Target, testis-expressed protein 30 from Mus musculus: MSHTEVKLKIPFGNKLLDAVCLVPNKNIAYGIILTHGASGDMNLPHLMSLASHLASHGFFCLRFTCKGLNIVHRIKAYKAVLNYLKTSGEYKLAGVFLGGRSMGSRAAASVMCHTEPDDADDFVRGLICISYPLHHPKQQHKLRDEDLFRIKDPVLFVSGSADEMCEKNLLEKVAQKMQAPSKIHWIEKANHSMAVKGRSTNDVFKEINTQILFWIQEITEMDKK

Starting design, a 63-residue minibinder: MTDDEAIEELERELREDRVEDPAALIRRIFSEGISAAVQDRTERILRALGLTPDEIEIIWELV

Computed backbone of the complex, before any changes:
């Protein structure tokens, strides 16, 4: 076993958020926080697959559940999870990446924009957006991009080229205008749920997980210098 | 209106001739919010009506 699974409950006001950590068995320096979209929970197959992949390469991985369709509530929950890791002391992380799929990636992006301005320790190292829901399928002129323009840390987008909620040319234009260093990896012919005709779910997960791991390793290996 | 009555209304309206905007219909019927239990029941209805996993995920992102 390259890691240990730890189930925990994270305080959030008068509630407890369900979370699972994958804790590498060796020295830990960086972590990743992941959450689900408008439906599902932290046990979505891809979130489990990604967390396992990253943990097997020495990264602390936390997945959490926050049910509901209210983005403001989701952002507050995400902030509570981030603050828990920042102040816990148990894992002594040098930094974390924020991430999620679909609505969860919107919440993560907003957290990066609303982190306290005096957070000089650079604890948040980057953002990972899986299937970022840039627009309504029928309203491509109304983009959910305001928070993206306020981010300063590196951002990775992993999106399907056939995603009805994220037109390829529109995301590329947004990324060009972002002040943050950004990278887009397109999963060819993938829809919003990352399904591709003629490819197995696990094959698509492998491509996504490989790109995320490579990107995280590039950023964290720069810190060693 | 109870959750049972609201869900019955939702299912009835979805069976009427082609609903062009299921997310708007869901928002209208559940205008005060949607509990996790109601979301699960609604999702089962959508699957029974033949919507794909991708279509259902998009609906929830729009609600």
């Amino acid at each position: 076993m390259s890691h240990t699974e730890v189930k925990l409950k994270i305080p959030f006001g008068n509630k407890l958020l369900d979370a699972v950590c994958l804790v590498p068995n060796k020295n830990i320096a960086y972590g990743i926080i992941l959450t689900h979209g408008a439906s599902g929970d932290m046990n979505l197959p891809h979130l489990m697959s990604l967390a396992s992949h990253l943990a097997s390469h020495g990264f602390f991985c936390l997945r959490f559940t926050c049910k509901g369709l209210n983005i403001v509530h989701r952002i507050k929950a995400y902030k509570a999870v981030l603050n828990y890791l920042k102040t816990s002391g148990e894992y002594k992380l040098a930094g974390v990446f924020l991430g999620g799929r679909s609505m969860g990636s919107r919440a993560a992006a907003s957290v990066m924009c609303h982190t306290e301005p005096d957070d000089a320790d650079d604890f948040v190292r980057g953002l990972i957006c899986i299937s970022y829901p840039l627009h309504h399928p029928k309203q491509q002129h109304k983009l959910r991009d305001e928070d993206l323009f306020r981010i300063k840390d590196p951002v990775l987008f992993v999106s399907g080229s056939a995603d009805e909620m994220c037109e390829k040319n529109l995301l590329e234009k947004v990324a060009q205008k972002m002040q943050a260093p950004s990278k887009i990896h397109w999963i060819e012919k993938a829809n919003h749920s990352m399904a591709v005709k003629g490819r197995s779910t696990n094959d698509v997960f492998k491509e996504i997980n490989t790109q995320i791991l490579f990107w995280i390793q590039e950023i964290t290996e720069m810190d060693k210098k | 209106m109870t959750d049972d009555e609201a869900i019955e209304e939702l299912e009835r309206e979805l069976r009427e001739d082609r609903v062009e905007d299921p997310a708007a219909l869901i928002r209208r019927i559940f205008s005060e919010g949607i509990s996790a239990a109601v979301q699960d029941r609604t999702e089962r209805i959508l699957r029974a009506l033949g919507l794909t996993p991708d279509e259902i995920e998009i609906i929830w992102e729009l609600v």

Every structure and every effect on binding described here is computed, with none measured by experiment.

## Step 1: Three polar side chains

The binder mutations Q39L, E57I and E61L give a far poorer predicted binder, so the starting sequence remains the working design. There, Gln39 hydrogen-bonds to the backbone of target Ala38, and Glu57 forms a salt bridge with target Arg101. Glu61 hydrogen-bonds to target Ser102 and the backbones of Ala38 and Met103. Hydrocarbon side chains can make none of these bonds, which may explain why the variant cannot be placed reliably on the target.

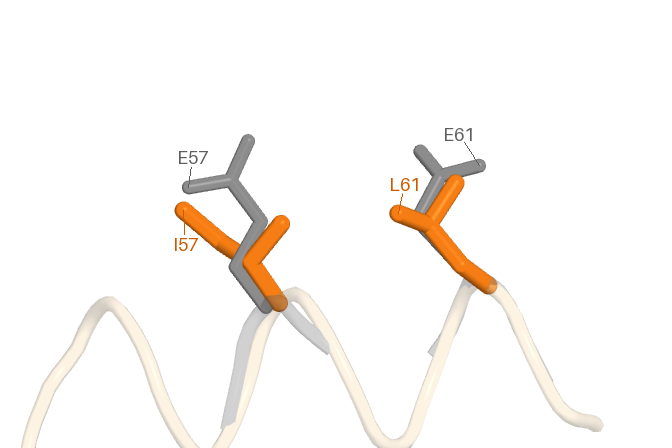
E61L and E57I, with the old binder laid onto the new pose: old side chains are gray, new ones orange, and target residues, blue in other close-ups, are too distant to draw. In every panel, a dashed line is a polar contact in that particular model; a bond that most other predictions lack is treated as absent in the text.

## Step 2: Positions 32 and 60

With E32D and W60M, the binder scores above the start and becomes the working design. Loop residue 32 has no steady target contact in either form. On helix 4, Met60 lies against target Ala38, Ser39 and Leu69, as tryptophan did. Elsewhere, binder Ile34 now meets target Leu69, and binder Glu43 hydrogen-bonds to target Ser39. The slimmer, flexible methionine may let these neighbors settle, though its effect is not isolated.

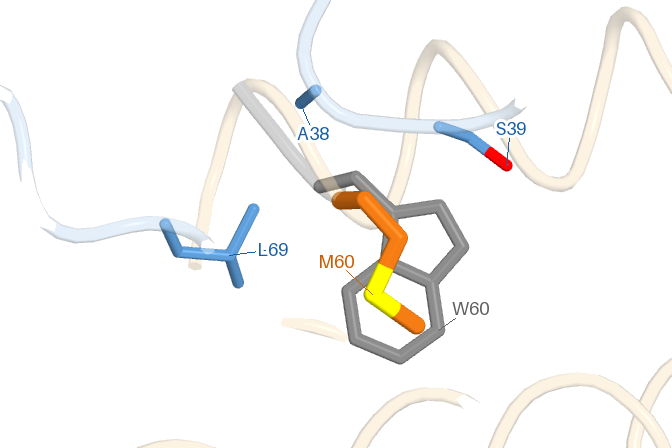
W60M beside target Ala38, Ser39 and Leu69.

## Step 3: Positions 20, 36 and 62

E20L, A36P and L62S are predicted to diminish binding and are dropped. Loop residue 20 makes no lasting contact, and Pro36 in helix 3 rests against target Lys67 as alanine did. Ser62 only grazes target His136, Pro137 and Met165, which leucine covered, while binder Ile34 and Met60 lose target Leu69. Reduced packing at either patch could contribute, but no single mutation can be blamed.

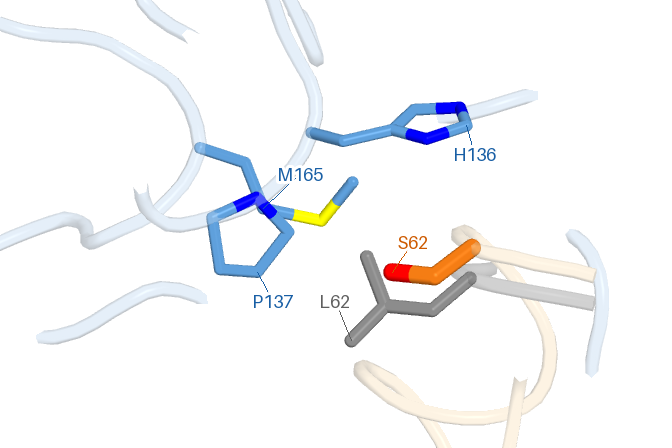
L62S with target His136, Pro137 and Met165.

## Step 4: Resizing two hydrophobic residues

The I34V and L62F variant ranks lower than the working design and is set aside. Val34 keeps the loop's contact with target Leu69. Phe62 retains target His136 and Met165 but exchanges Pro137 for His135 and Arg144. Meanwhile, binder Glu61 loses its bond to the target's Ala38 backbone, and binder Ile58 leaves target His192. The bulky ring may be nudging helix 4 out of position.

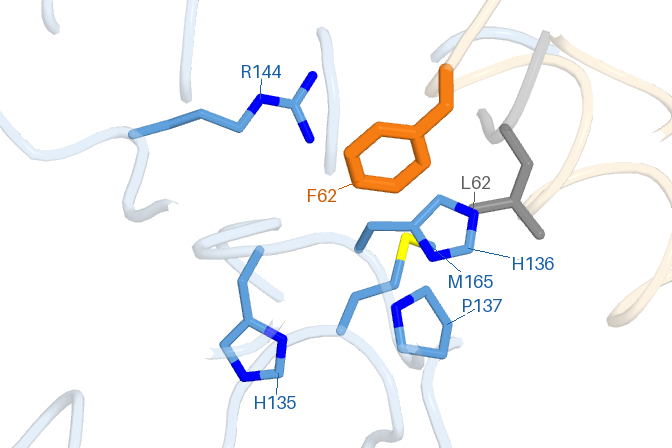
L62F among target His135, His136, Pro137, Arg144 and Met165.

## Step 5: Two glutamates on helix 4

Together, E57D and E61Q score far below the working design, which stays unchanged. The shorter Asp57 still forms the salt bridge with target Arg101, and it hydrogen-bonds to target Ser39. Gln61 keeps the bonds to target Ser102 and Met103 but loses the Ala38 backbone. Backbone NH groups suit a carboxylate, whose two oxygens both accept hydrogen bonds, so the neutral amide is a plausible cause. Asp57 may share the responsibility.

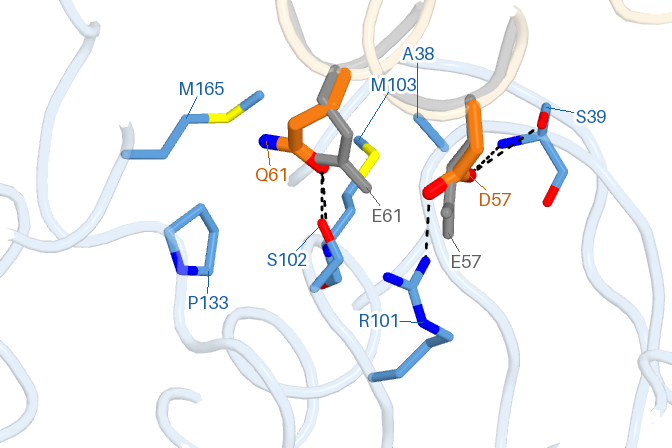
E61Q and E57D with target residues including Ala38, Ser39, Arg101, Ser102 and Met103.

## Step 6: Positions 54 and 60

D54H and M60A leave predicted binding about the same and are not adopted. Where Asp54 on helix 4 touched target Ser193, histidine hydrogen-bonds to it and to Glu164, and also reaches Asn191 and His192. Ala60 keeps target Ala38 but gives up Ser39 and Leu69. Gains and losses may cancel, or neither may matter much.

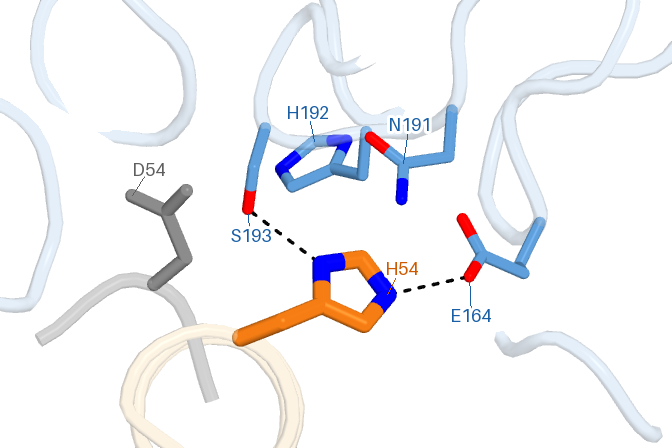
D54H near target Glu164, Asn191, His192 and Ser193.

## Step 7: Adjacent aromatic rings

With M60W and E61H, the binder is predicted to bind far worse, and both mutations are discarded. Trp60 touches only target Leu69. His61 still hydrogen-bonds to target Ser102 but lacks glutamate's bonds to the Ala38 and Met103 backbones. A mostly neutral ring is probably a poor substitute for a carboxylate here, although the returning tryptophan may add to the cost.

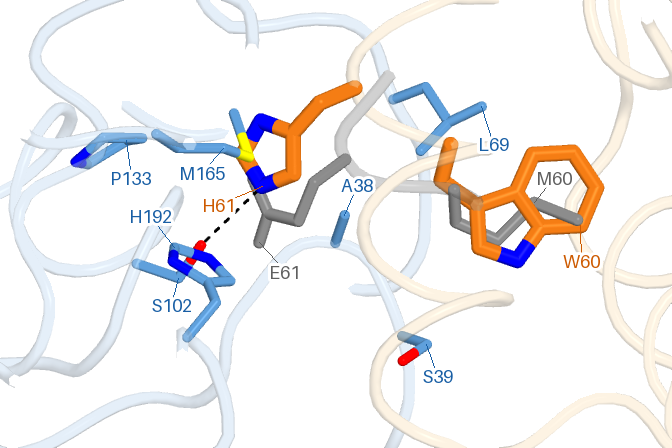
E61H and M60W with target residues including Ala38, Leu69 and Ser102.

## Step 8: Adding a helix 1 mutation

Combining E9A with M60W and E61H also ranks far lower, leaving the working design in place. Residue 9 has no stable target contact before or after. This time Trp60 retains target Ala38, Ser39 and Leu69, while His61 again lacks glutamate's bonds to the target backbone. That points more toward position 61 than toward lost packing at 60.

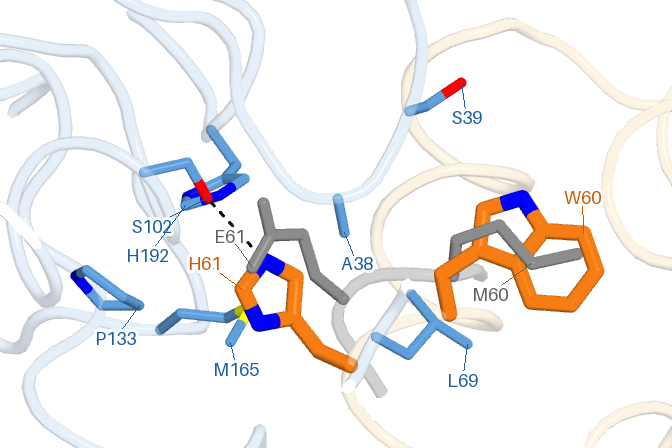
E61H and M60W in the E9A variant, with target residues including Ala38, Ser39, Leu69 and Ser102.

## Step 9: Proline, glycine and serine

A36P, D54G and L62S are predicted to boost binding, and all enter the working design. Pro36 stays against target Lys67, Gly54 scarcely reaches target Ser193, and Ser62 keeps only target His136. Other binder residues gain contacts: Glu57 hydrogen-bonds to target Ser193, Ile58 meets target Pro137, and the Glu61 backbone bonds to target Arg144.

Step 3 also contains A36P and L62S, so the difference lies in adding D54G, omitting E20L, or both. Removing the aspartate side chain may give helix 4 room to sit more favorably.

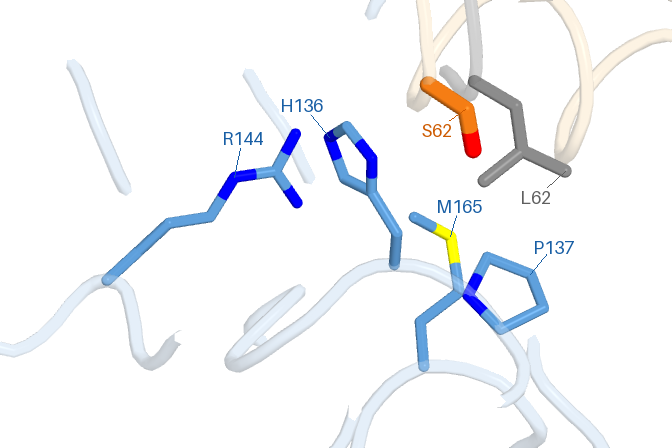
L62S with target His136, Pro137, Arg144 and Met165.

## Step 10: Positions 6, 19 and 52

The variant carrying A6R, V19S and T52S scores about level with the working design and is not kept. Residue 6 sits in helix 1 and the others in loops, and none steadily touches the target in either form. Binder Ser62 loses target His136, suggesting that this contact contributes little.

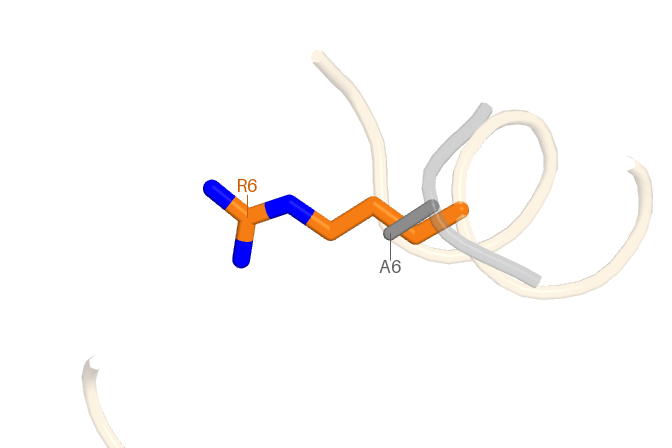
A6R, with no target residue near enough to draw.

## Step 11: Three consecutive residues

M60W, E61H and S62P make a far poorer predicted binder and are rejected. No dependable bound arrangement emerges, so the new contacts are unknown. The mutations replace Met60 against target Leu69, Ser62 against target His136, and the hydrogen-bonding carboxylate of Glu61. Proline, lacking a backbone NH, could also disturb the end of helix 4.

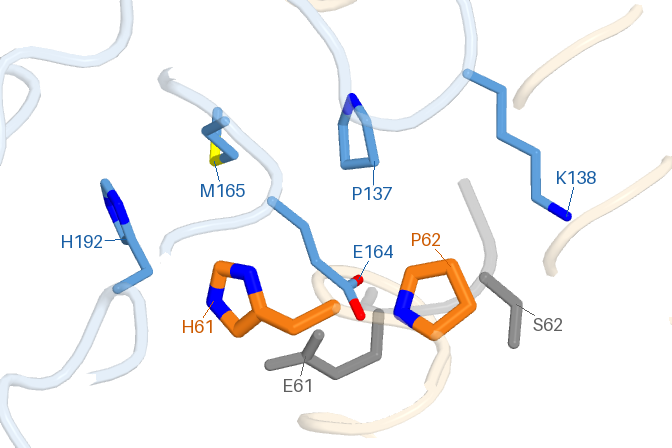
E61H and S62P, with the old binder laid onto the new pose, near target Pro137, Lys138, Glu164, Met165 and His192.

## Step 12: Other side chains at 60 to 62

M60I, E61N and S62Q score far below the working design and are not carried forward. Again, the model cannot settle on how the binder sits. Asparagine is neutral and shorter than glutamate, so it probably cannot reproduce the bonds to target Ala38, Ser102 and Met103. The two flanking mutations may also contribute.

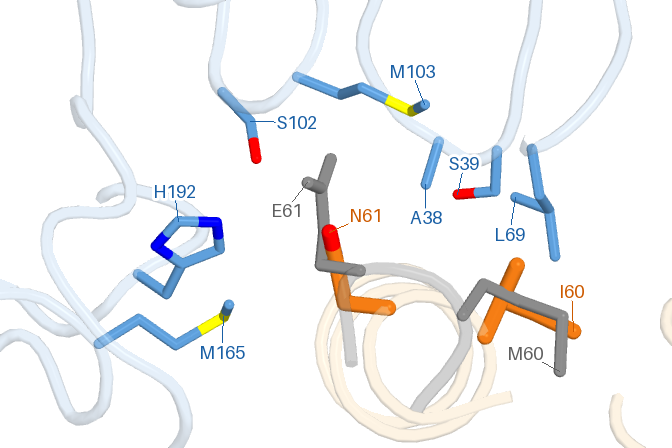
E61N and M60I with target residues including Ala38, Leu69, Ser102 and Met103.

## Step 13: Positions 13, 19 and 52

With E13R, V19S and T52S, the binder ranks slightly higher and becomes the working design. Neither Arg13 in helix 1 nor the two loop serines steadily contact the target, and neither did the residues they replace. The variant differs from that of step 10 only in carrying E13R instead of A6R, and the contacts do not explain its small gain.

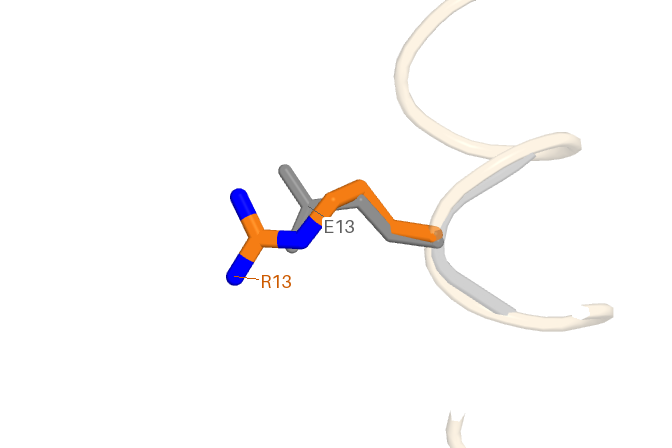
E13R, with no target residue within drawing distance.

## Step 14: Mutations in three helices

R27L, E43L and I58R are predicted to diminish binding greatly, so the working design stands. Beforehand, Arg27 in helix 2 just brushes target His136, and Glu43 in helix 3 hydrogen-bonds to target Ser39. Ile58 in helix 4 nestles among target Pro137, Glu164, Met165 and His192. The variant has no trustworthy placement. A long, charged arginine may not fit isoleucine's niche, and leucine cannot supply the bond to Ser39, but these effects are not separated.

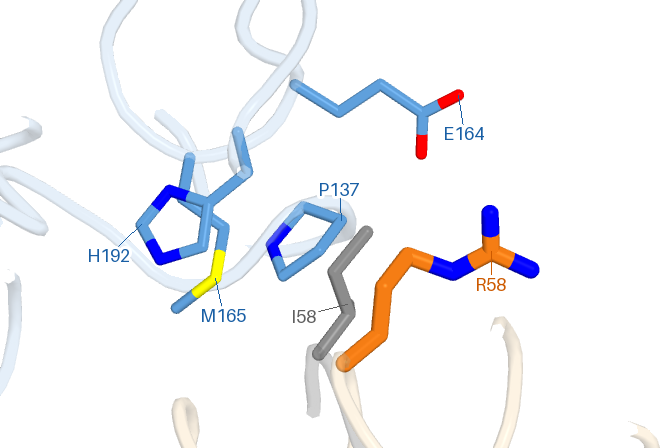
I58R with target Pro137, Glu164, Met165 and His192.

## What this target wants

The best design comes from step 13. It carries E13R, V19S, E32D, A36P, T52S, D54G, W60M and L62S, has a confidently modelled interface, and is predicted to bind far better than the start.

Final sequence: MTDDEAIEELERRLREDRSEDPAALIRRIFSDGISPAVQDRTERILRALGLSPGEIEIIMESV

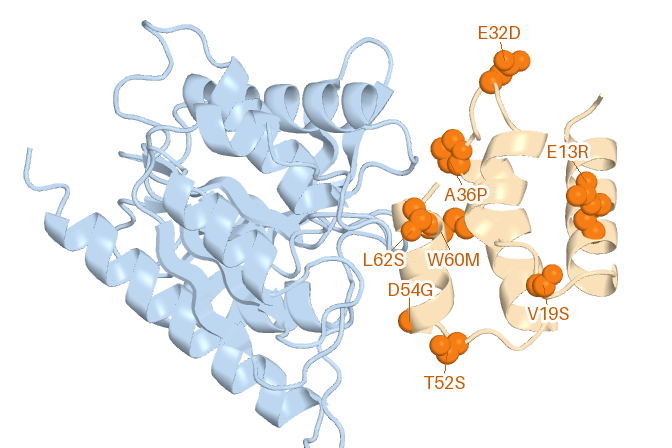
The whole final complex, with the target pale blue, the binder pale orange and side chains that differ from the start as orange spheres.

The predictions favor an interface centered on binder helix 4. They point most clearly to glutamate at 61, bonding to target Ser102 and the Ala38 and Met103 backbones. Every variant replacing it ranks far lower, although each carries other mutations too. Alongside it, the best design keeps acidic Glu57 for target Arg101 and hydrophobic Ile58 among target Pro137, Met165 and His192.

Around this center, binder Ile34, Gln39, Met60 and Val63 gather on target Leu69, and Pro36 meets target Lys67. The binder's polar Gln39 and Glu43 supply hydrogen bonds to target Ala38 and Ser39, respectively. Flexible methionine at 60 and small residues at 54 and 62 are favored in the combinations that were kept. The predictions argue against leucine, glutamine, histidine or asparagine at 61 and, more tentatively, against arginine at 58, phenylalanine at 62, and hydrophobic replacements for the polar residues at 39, 43 and 57.